The binder, a nanobody, covers a patch of helices and loops on the universal stress protein UspA from Halobacteria. Small and aliphatic side chains lie along one helix, surrounded by acidic residues and arginines, so the surface offers both nonpolar contact and charge pairing. All structures and binding effects described here come from computation, and none has been measured.

Target sequence: MYDRILYPTDGSEGAEAALEHAIDHALQYDASLHVLYVVEETLPAMEAGAPDVLDALEERGQQVIEEARDRAVDAGVDSVQASVAAGSPYRQILTYAEDSETDLIVMGTHGRRGIDRYLLGSVAEKVVRTADCPVLTVRAQKAE

Starting nanobody: EVQLVESGGGLVQAGGSLRLSCVASGITIKDSFLAWYRQPPGNERDWVATILDDIIKYADSVKGRFTVSRDNAKNTLYLQMNSLEPEDTATYYCWDVFNNIWGQGTLVTVSS

Structure prediction before any mutation:
């Protein structure tokens, strides 16, 4: 059913819960897994010219995608690609999904800015409304 | 409502130590992207340190003397300042990068 699965992440606990589901689906459908971390250029720190803060964010992004890639490979996913992109998170997710012909997006309901209530975070909401493929959203409430 | 409240500033002799605290409400410190900045009298704010997950970075001027840590149970970010110099005199702020919220600051004065 699925051949190419996109897992966008910001390294938050919410995104981590979604990785387990992304790996399970990649294994079940023998699909390729694409890990995407988006460095949000519109953060106030970027606009205020605080490059020392950006270094930490970029370093974290590299750590996050490498760990996700390693977990997927260790779990037996045969094809794993990991990428970092810069820009608006929802726009980068949708552009990557179109360019890679993604047929399933697996993502968390909230990122690092999210409020843990019963509503979707703004990135997830925009992706769900505009994606051309199914979107699986995973809630991070005490998973396990 | 996100709030950050700094404390622990004061007058200290050169060579001394202070520990600053930043108590957070409305956010969880563990999940936050936080920084310490300082503003010396009559100057612009300078970056001191940043913490994001297990990544901690320091300005060259404070490396080896300052240490950032957090206590997730108390929802508090700390800045341990050792071997203080008069040039460290400033108002110190904590900053929640993702929410763009600053604390009101705590004054540190280092005398010779």
């Amino acid at each position: 059913m699925y051949d190419r699965i996109l897992y966008p992440t910001d390294g938050s606990e919410g995104a981590e819960a979604a990785l387990e589901h992304a790996i399970d689906h990649a294994l079940q459908y023998d699909a390729s897994l694409h890990v995407l971390y988006v460095v949000e250029e519109t953060l106030p720190a970027m606009e205020a010219g605080a490059p020392d803060v950006l270094d930490a964010l970029e370093e974290r992004g590299q750590q996050v995608i490498e760990e996700a890639r390693d977990r997927a490979v260790d779990a037996g996913v045969d094809s794993v690609q990991a990428s970092v992109a810069a820009g608006s998170p929802y726009r980068q997710i949708l552009t990557y999904a179109e360019d890679s012909e993604t047929d399933l997006i697996v993502m968390g309901t909230h990122g690092r800015r999210g409020i843990d209530r019963y509503l979707l975070g703004s990135v997830a909401e925009k992706v769900v409304r505009t994606a051309d493929c199914p979107v699986l959203t995973v809630r991070a409430q005490k998973a396990e | 409502e996100v709030q950050l409240v700094e404390s622990g500033g004061g007058l200290v002799q050169a060579g001394g130590s202070l520990r600053l605290s930043c108590v957070a409400s409305g956010i969880t410190i563990k999940d936050s992207f936080l920084a310490w900045y300082r503003q010396p009298p009559g100057n612009e704010r300078d970056w001191v340190a940043t913490i994001l997950d297990d990544i901690i970075k320091y300005a060259d001027s404070v490396k080896g003397r300052f240490t950032v840590s957090r206590d997730n149970a108390k929802n508090t970010l700390y800045l341990q300042m050792n071997s203080l110099e008069p040039e460290d005199t400033a108002t110190y702020y904590c900053w929640d990068v993702f929410n763009n919220i600053w604390g009101q600051g705590t004054l540190v004065t280092v005398s010779s």

Residues are numbered sequentially along each chain, without an antibody scheme, and every mutation is in the binder. At the start, binder CDR2 lies along the target helix around A56 to R60, CDR1 approaches target E13, and CDR3 reaches target L43, P44 and R112.

## Step 1: D31E and F98L

The predicted affinity conferred by D31E and F98L exceeds that of the starting design. In CDR1, D31 merely sits near the like-charged target E13. The longer E31 still does, but also touches target S12, hydrogen-bonds to the E13 backbone and bonds through its own backbone to target R112. In CDR3, L98 keeps the phenylalanine's contacts with target L43 and R112. Glutamate's reach is a plausible cause, though neither mutation is tested alone. This design becomes the current lead.

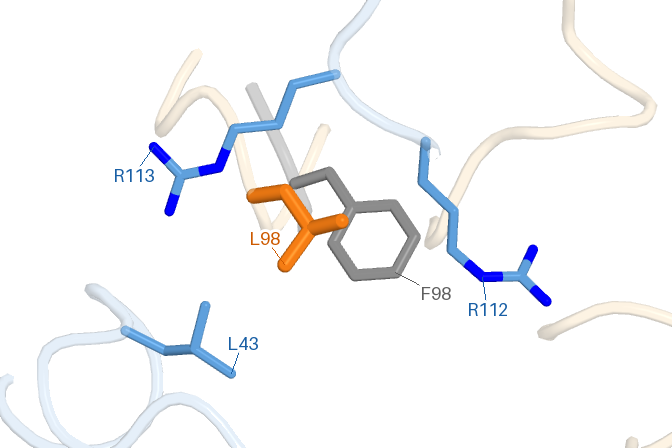
F98L beside target L43, R112 and R113, with the old side chain gray, the new one orange and target residues blue. Throughout, dashed lines are the polar contacts of just the one model drawn; a bond that most other predictions lack is treated as absent in the text.

## Step 2: L52V and I55L

Together, L52V and I55L in CDR2 are a predicted gain for binding. V52 stays against target L57 and R60 but gives up R112, which binder F33 now touches. L55 keeps target A56, E59 and R60 and lets go of Q63. Contacts are mostly lost, so they do not explain the gain. Both mutations carry forward.

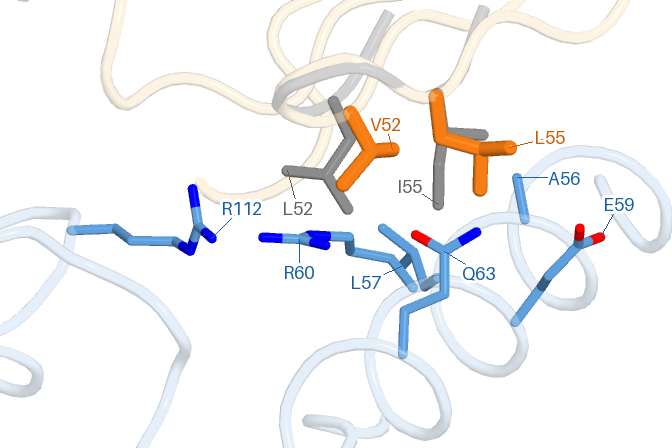
I55L and L52V with target A56, L57, E59, R60, Q63 and R112.

## Step 3: F33V, T50I and L98Q

With F33V, T50I and L98Q, the binder is predicted to grip the target better. In CDR1, V33 only grazes target L57 and R112, where the phenylalanine rested. CDR2 position 50 moves from target A56 to V53 and L57, a nonpolar pair well suited to isoleucine. Q98 lies against target R112, without the backbone hydrogen bond L98 makes to R113 in the current lead.

Binder framework Y37 also gains target E47 and A48, hydrogen-bonding to the A48 backbone. The credit cannot be divided among the mutations, and all three are kept.

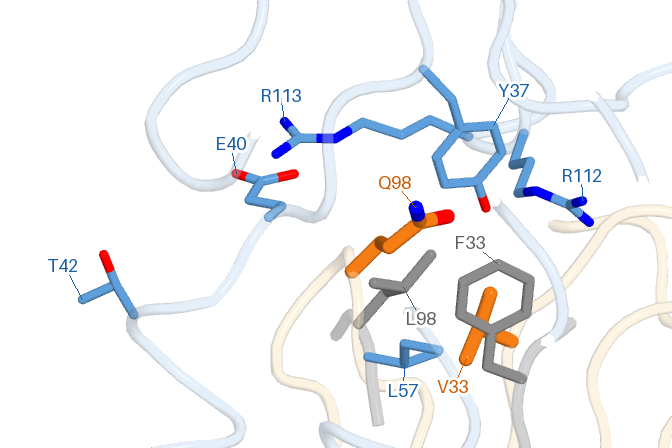
L98Q and F33V near target E40, T42, L57, R112 and R113.

## Step 4: L55V and Q98F

L55V with Q98F is expected to weaken binding. V55 meets the same target residues as leucine, while F98 spreads from target R112 onto E40, T42, L57 and R113. However, binder Y37 and the binder R45 salt bridge both lose target E47. Those framework losses may outweigh the ring's broader contact. The current lead stays.

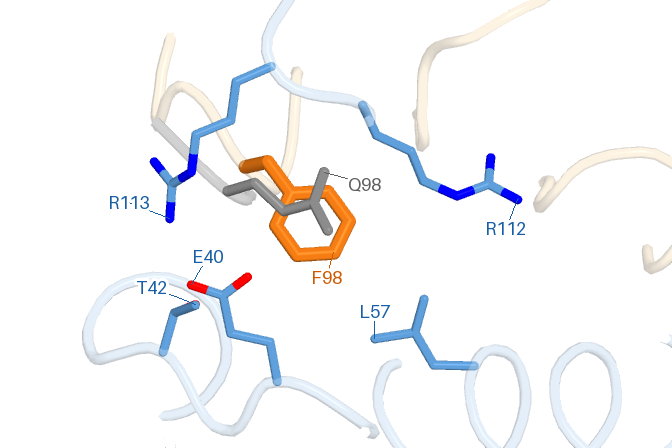
Q98F among target E40, T42, L57, R112 and R113.

## Step 5: I50M and L55I

The computed affinity conferred by I50M and L55I trails that of the current lead by a wide margin. M50 keeps target V53 but trades L57 for A56, and I55 regains target Q63. Binder R45 loses its salt bridge to target E47, and binder W95 leaves target L43. Flexible methionine may fit the helix less snugly than isoleucine, though its effect is not isolated. Neither is kept.

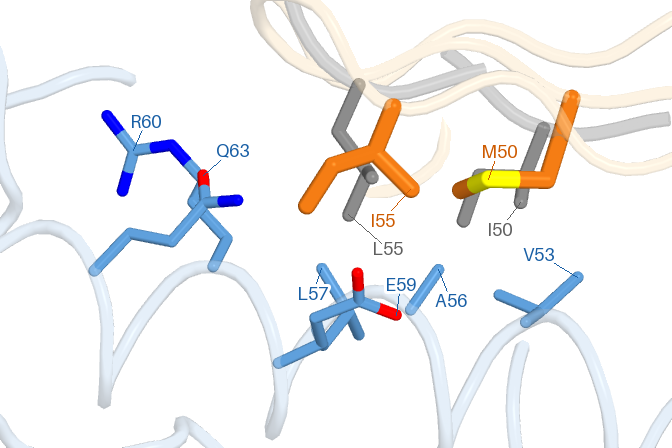
L55I and I50M along target V53, A56, L57, E59, R60 and Q63.

## Step 6: I50T and L55V

The pair I50T and L55V is a large predicted loss for binding. T50, like methionine, touches target V53 and A56 but misses L57, while V55 retains leucine's partners. Binder E31 loses target S12 and its hydrogen bond to E13. L55V also appears in the milder setback of step 4, which suggests, without proving, that isoleucine at 50 matters. Both are dropped.

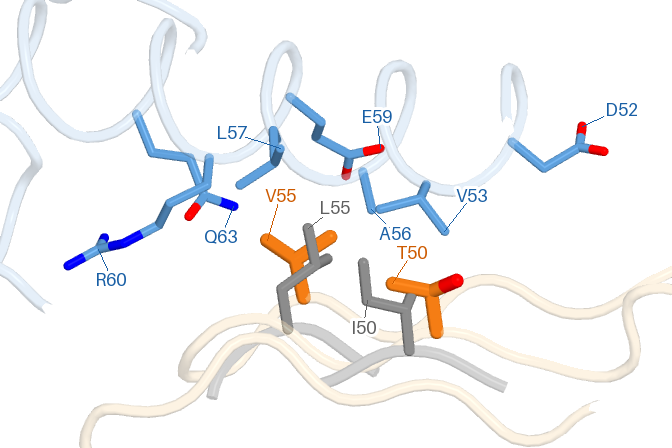
L55V and I50T beside the target helix from D52 to Q63.

## Step 7: D53E and L55N

With D53E and L55N, the binder is predicted to grip the target far worse. In the current lead, CDR2 residue D53 forms salt bridges with target R60 and R112, and L55 covers target A56, E59 and R60. The variant cannot be placed reliably on the target, so its contacts are unknown, and it is set aside.

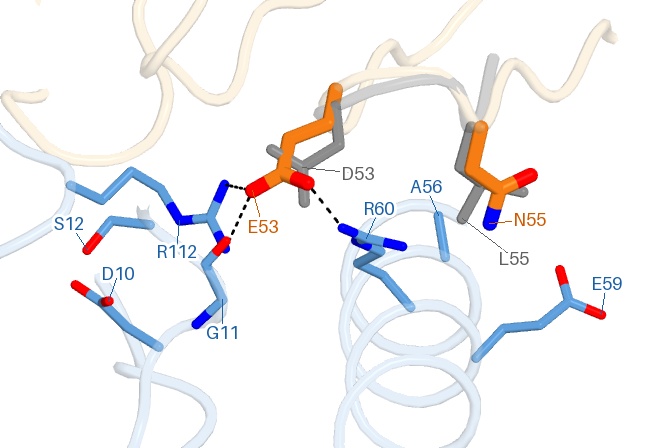
D53E and L55N with target S12, A56, E59, R60 and R112.

## Step 8: D53E

D53E alone is expected to weaken binding sharply. Glutamate still pairs with target R60 and R112, but the binder shifts: its E31 no longer rests against target S12 and E13, and its Y37 leaves target E47. The extra methylene probably preserves the salt bridges at the cost of the surrounding fit. This mutation could also account for much of step 7. D53 stays.

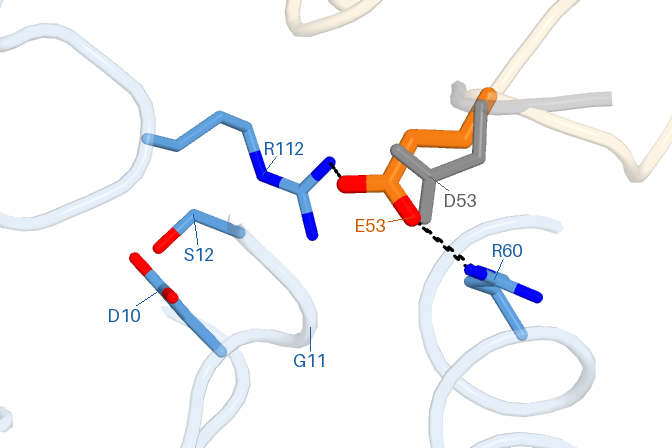
D53E near target D10, G11, S12, R60 and R112.

## Step 9: D53Y and N100D

The modelled affinity conferred by D53Y and N100D falls far below that of the current lead. Y53 touches target R60 and R112 but cannot form salt bridges. In CDR3, position 100 moves from target L43 to P44 and brings a negative charge close to target E47. The binder shifts here too. Both lost attraction and new repulsion are plausible causes, and neither mutation is kept.

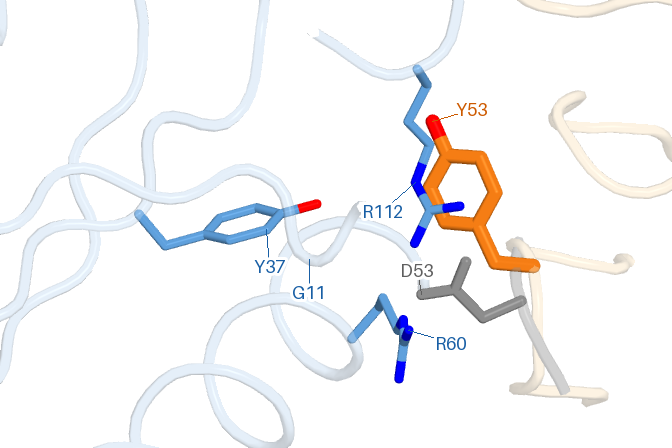
D53Y with target G11, Y37, R60 and R112.

## Step 10: Q98Y

Q98Y is a predicted gain for binding. Where glutamine touches target R112, tyrosine lies against target E40 and P44 and hydrogen-bonds to the E40 backbone, while its own backbone bonds to target R113. A ring with a polar tip appears to suit this loop, covering surface and satisfying a backbone group at once. The gain belongs to this mutation alone, and the design becomes the current lead.

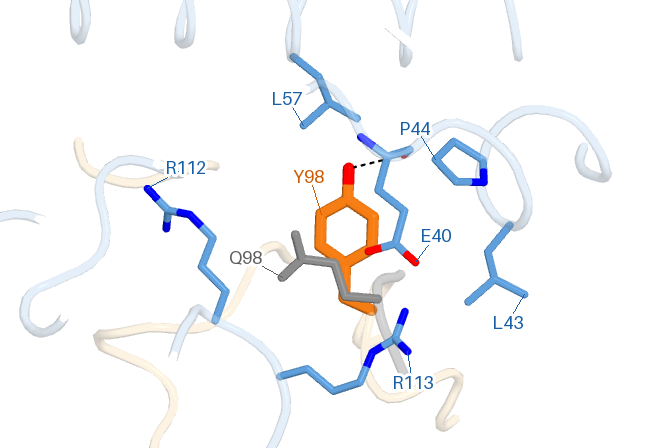
Q98Y among target E40, L43, P44, L57, R112 and R113.

## Step 11: L55F

With L55F, the binder is predicted to grip the target worse. Phenylalanine keeps target A56 and E59 and adds R60, which L55 no longer touches in the current lead. Yet binder Y37 loses target E47 and A48, and binder W47 loses target V53. The ring may alter how the binder sits on the helix, at the framework's expense. L55 stays.

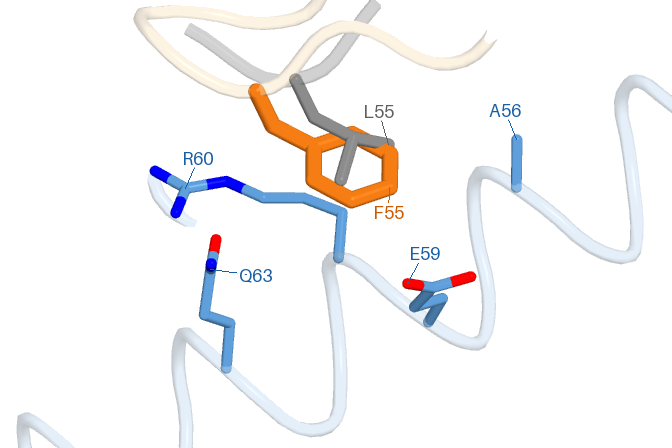
L55F against target A56, E59, R60 and Q63.

## Step 12: V52L, D53L and Y98F

V52L, D53L and Y98F together are expected to weaken binding greatly. No dependable placement emerges, so new contacts cannot be read. Chemically, the set enlarges the side chain against target L57 and R60, removes the charge that pairs with target R60 and R112, and deletes the tyrosine hydroxyl near target E40. Any of these could contribute, and none is kept.

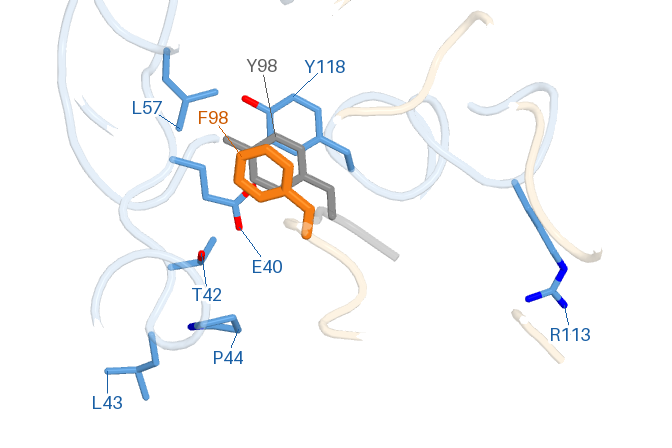
Y98F near target E40, T42, L43, P44, L57 and R113.

## Step 13: E31Y, V97M and Y98H

The predicted affinity conferred by E31Y, V97M and Y98H is far below that of the current lead. Y31 removes the like-charge clash and still hydrogen-bonds to target E13. M97 leaves target P44 for L57, while H98 turns to target R112 and R113, abandoning E40 and P44. Binder Y37 and W95 both lose target E47. The CDR3 changes look the likelier cause, so E31Y's own effect remains open. All three are dropped.

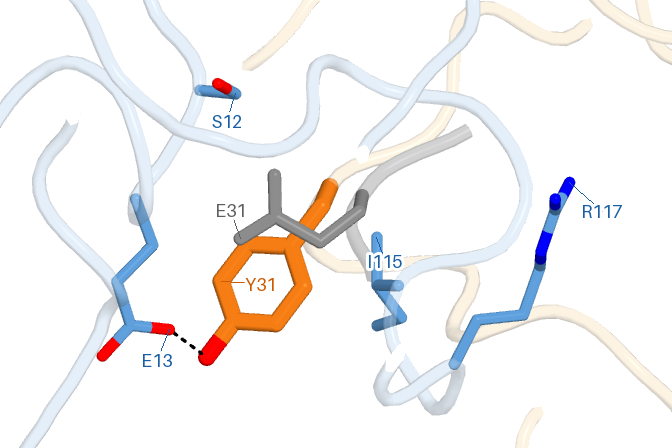
E31Y with target S12, E13, I115 and R117.

## Step 14: K30I and V52W

K30I with V52W is a large predicted loss for binding, and the binder's position becomes too uncertain to interpret. Isoleucine cannot replace the salt bridge from CDR1 residue K30 to target E13, and tryptophan may be too bulky for valine's place against target L57 and R60. The current lead stays.

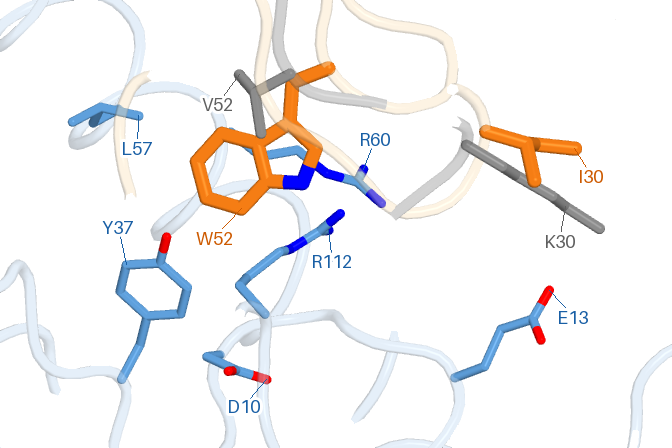
V52W and K30I with target D10, E13, L57, R60 and R112.

## Step 15: V52L and Y98E

With V52L and Y98E, the binder is predicted to grip the target far worse. L52 keeps target R60 but loses L57. E98 forms a salt bridge with target R113 and gives up E40 and P44. The binder shifts, breaking the hydrogen bonds from its E31 and Y37 to the target backbone. The new charge pair apparently cannot offset these losses, and neither mutation is kept.

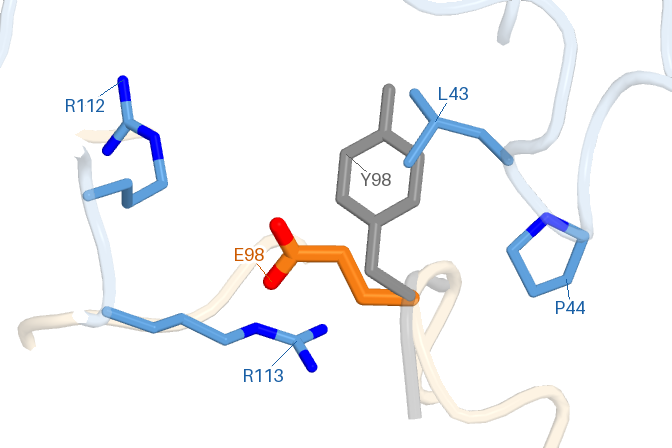
Y98E near target L43, P44, R112 and R113, with the old binder laid onto the new pose.

## The final design

The best design comes from step 10 and differs from the start by D31E, F33V, T50I, L52V, I55L and F98Y. Its predicted binding is far better than the starting nanobody's, and its interface is modelled with confidence.

Final nanobody: EVQLVESGGGLVQAGGSLRLSCVASGITIKESVLAWYRQPPGNERDWVAIIVDDLIKYADSVKGRFTVSRDNAKNTLYLQMNSLEPEDTATYYCWDVYNNIWGQGTLVTVSS

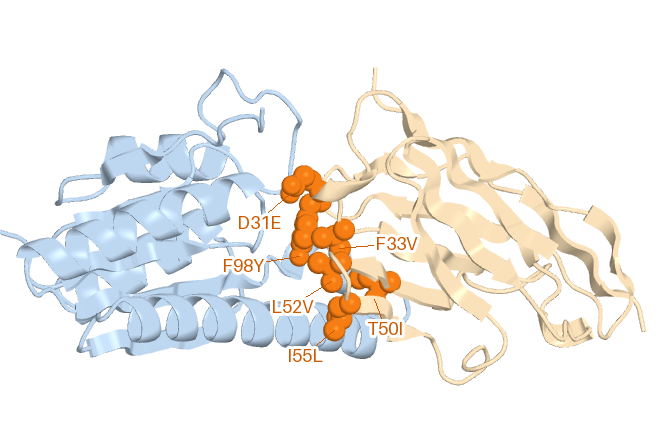
The whole final complex, with the target pale blue, the binder pale orange and side chains that differ from the start as orange spheres.

## What this target wants

The predictions most clearly favor aspartate at binder 53, bridging target R60 and R112, and tyrosine at binder 98, reaching target E40 and P44. Along the target helix from V53 to R60, they favor aliphatic side chains: binder I50, V52 and L55, with V33 nearby. Support for 33, 50 and 52 comes only from combined mutations, as does support for binder K30 and E31 at target E13.

The favored designs also use the framework, with binder Y37, R45 and W102 gathered around target E47 in the final model. Binder Y37 loses that contact in many designs predicted to be weaker.

The predictions argue against lengthening the acid at binder 53 or placing phenylalanine at 55. More tentatively, they disfavor removing the charge at 53, enlarging 52, or putting an acid at 98 or 100. A new local contact tends not to pay when the binder loses its seating elsewhere.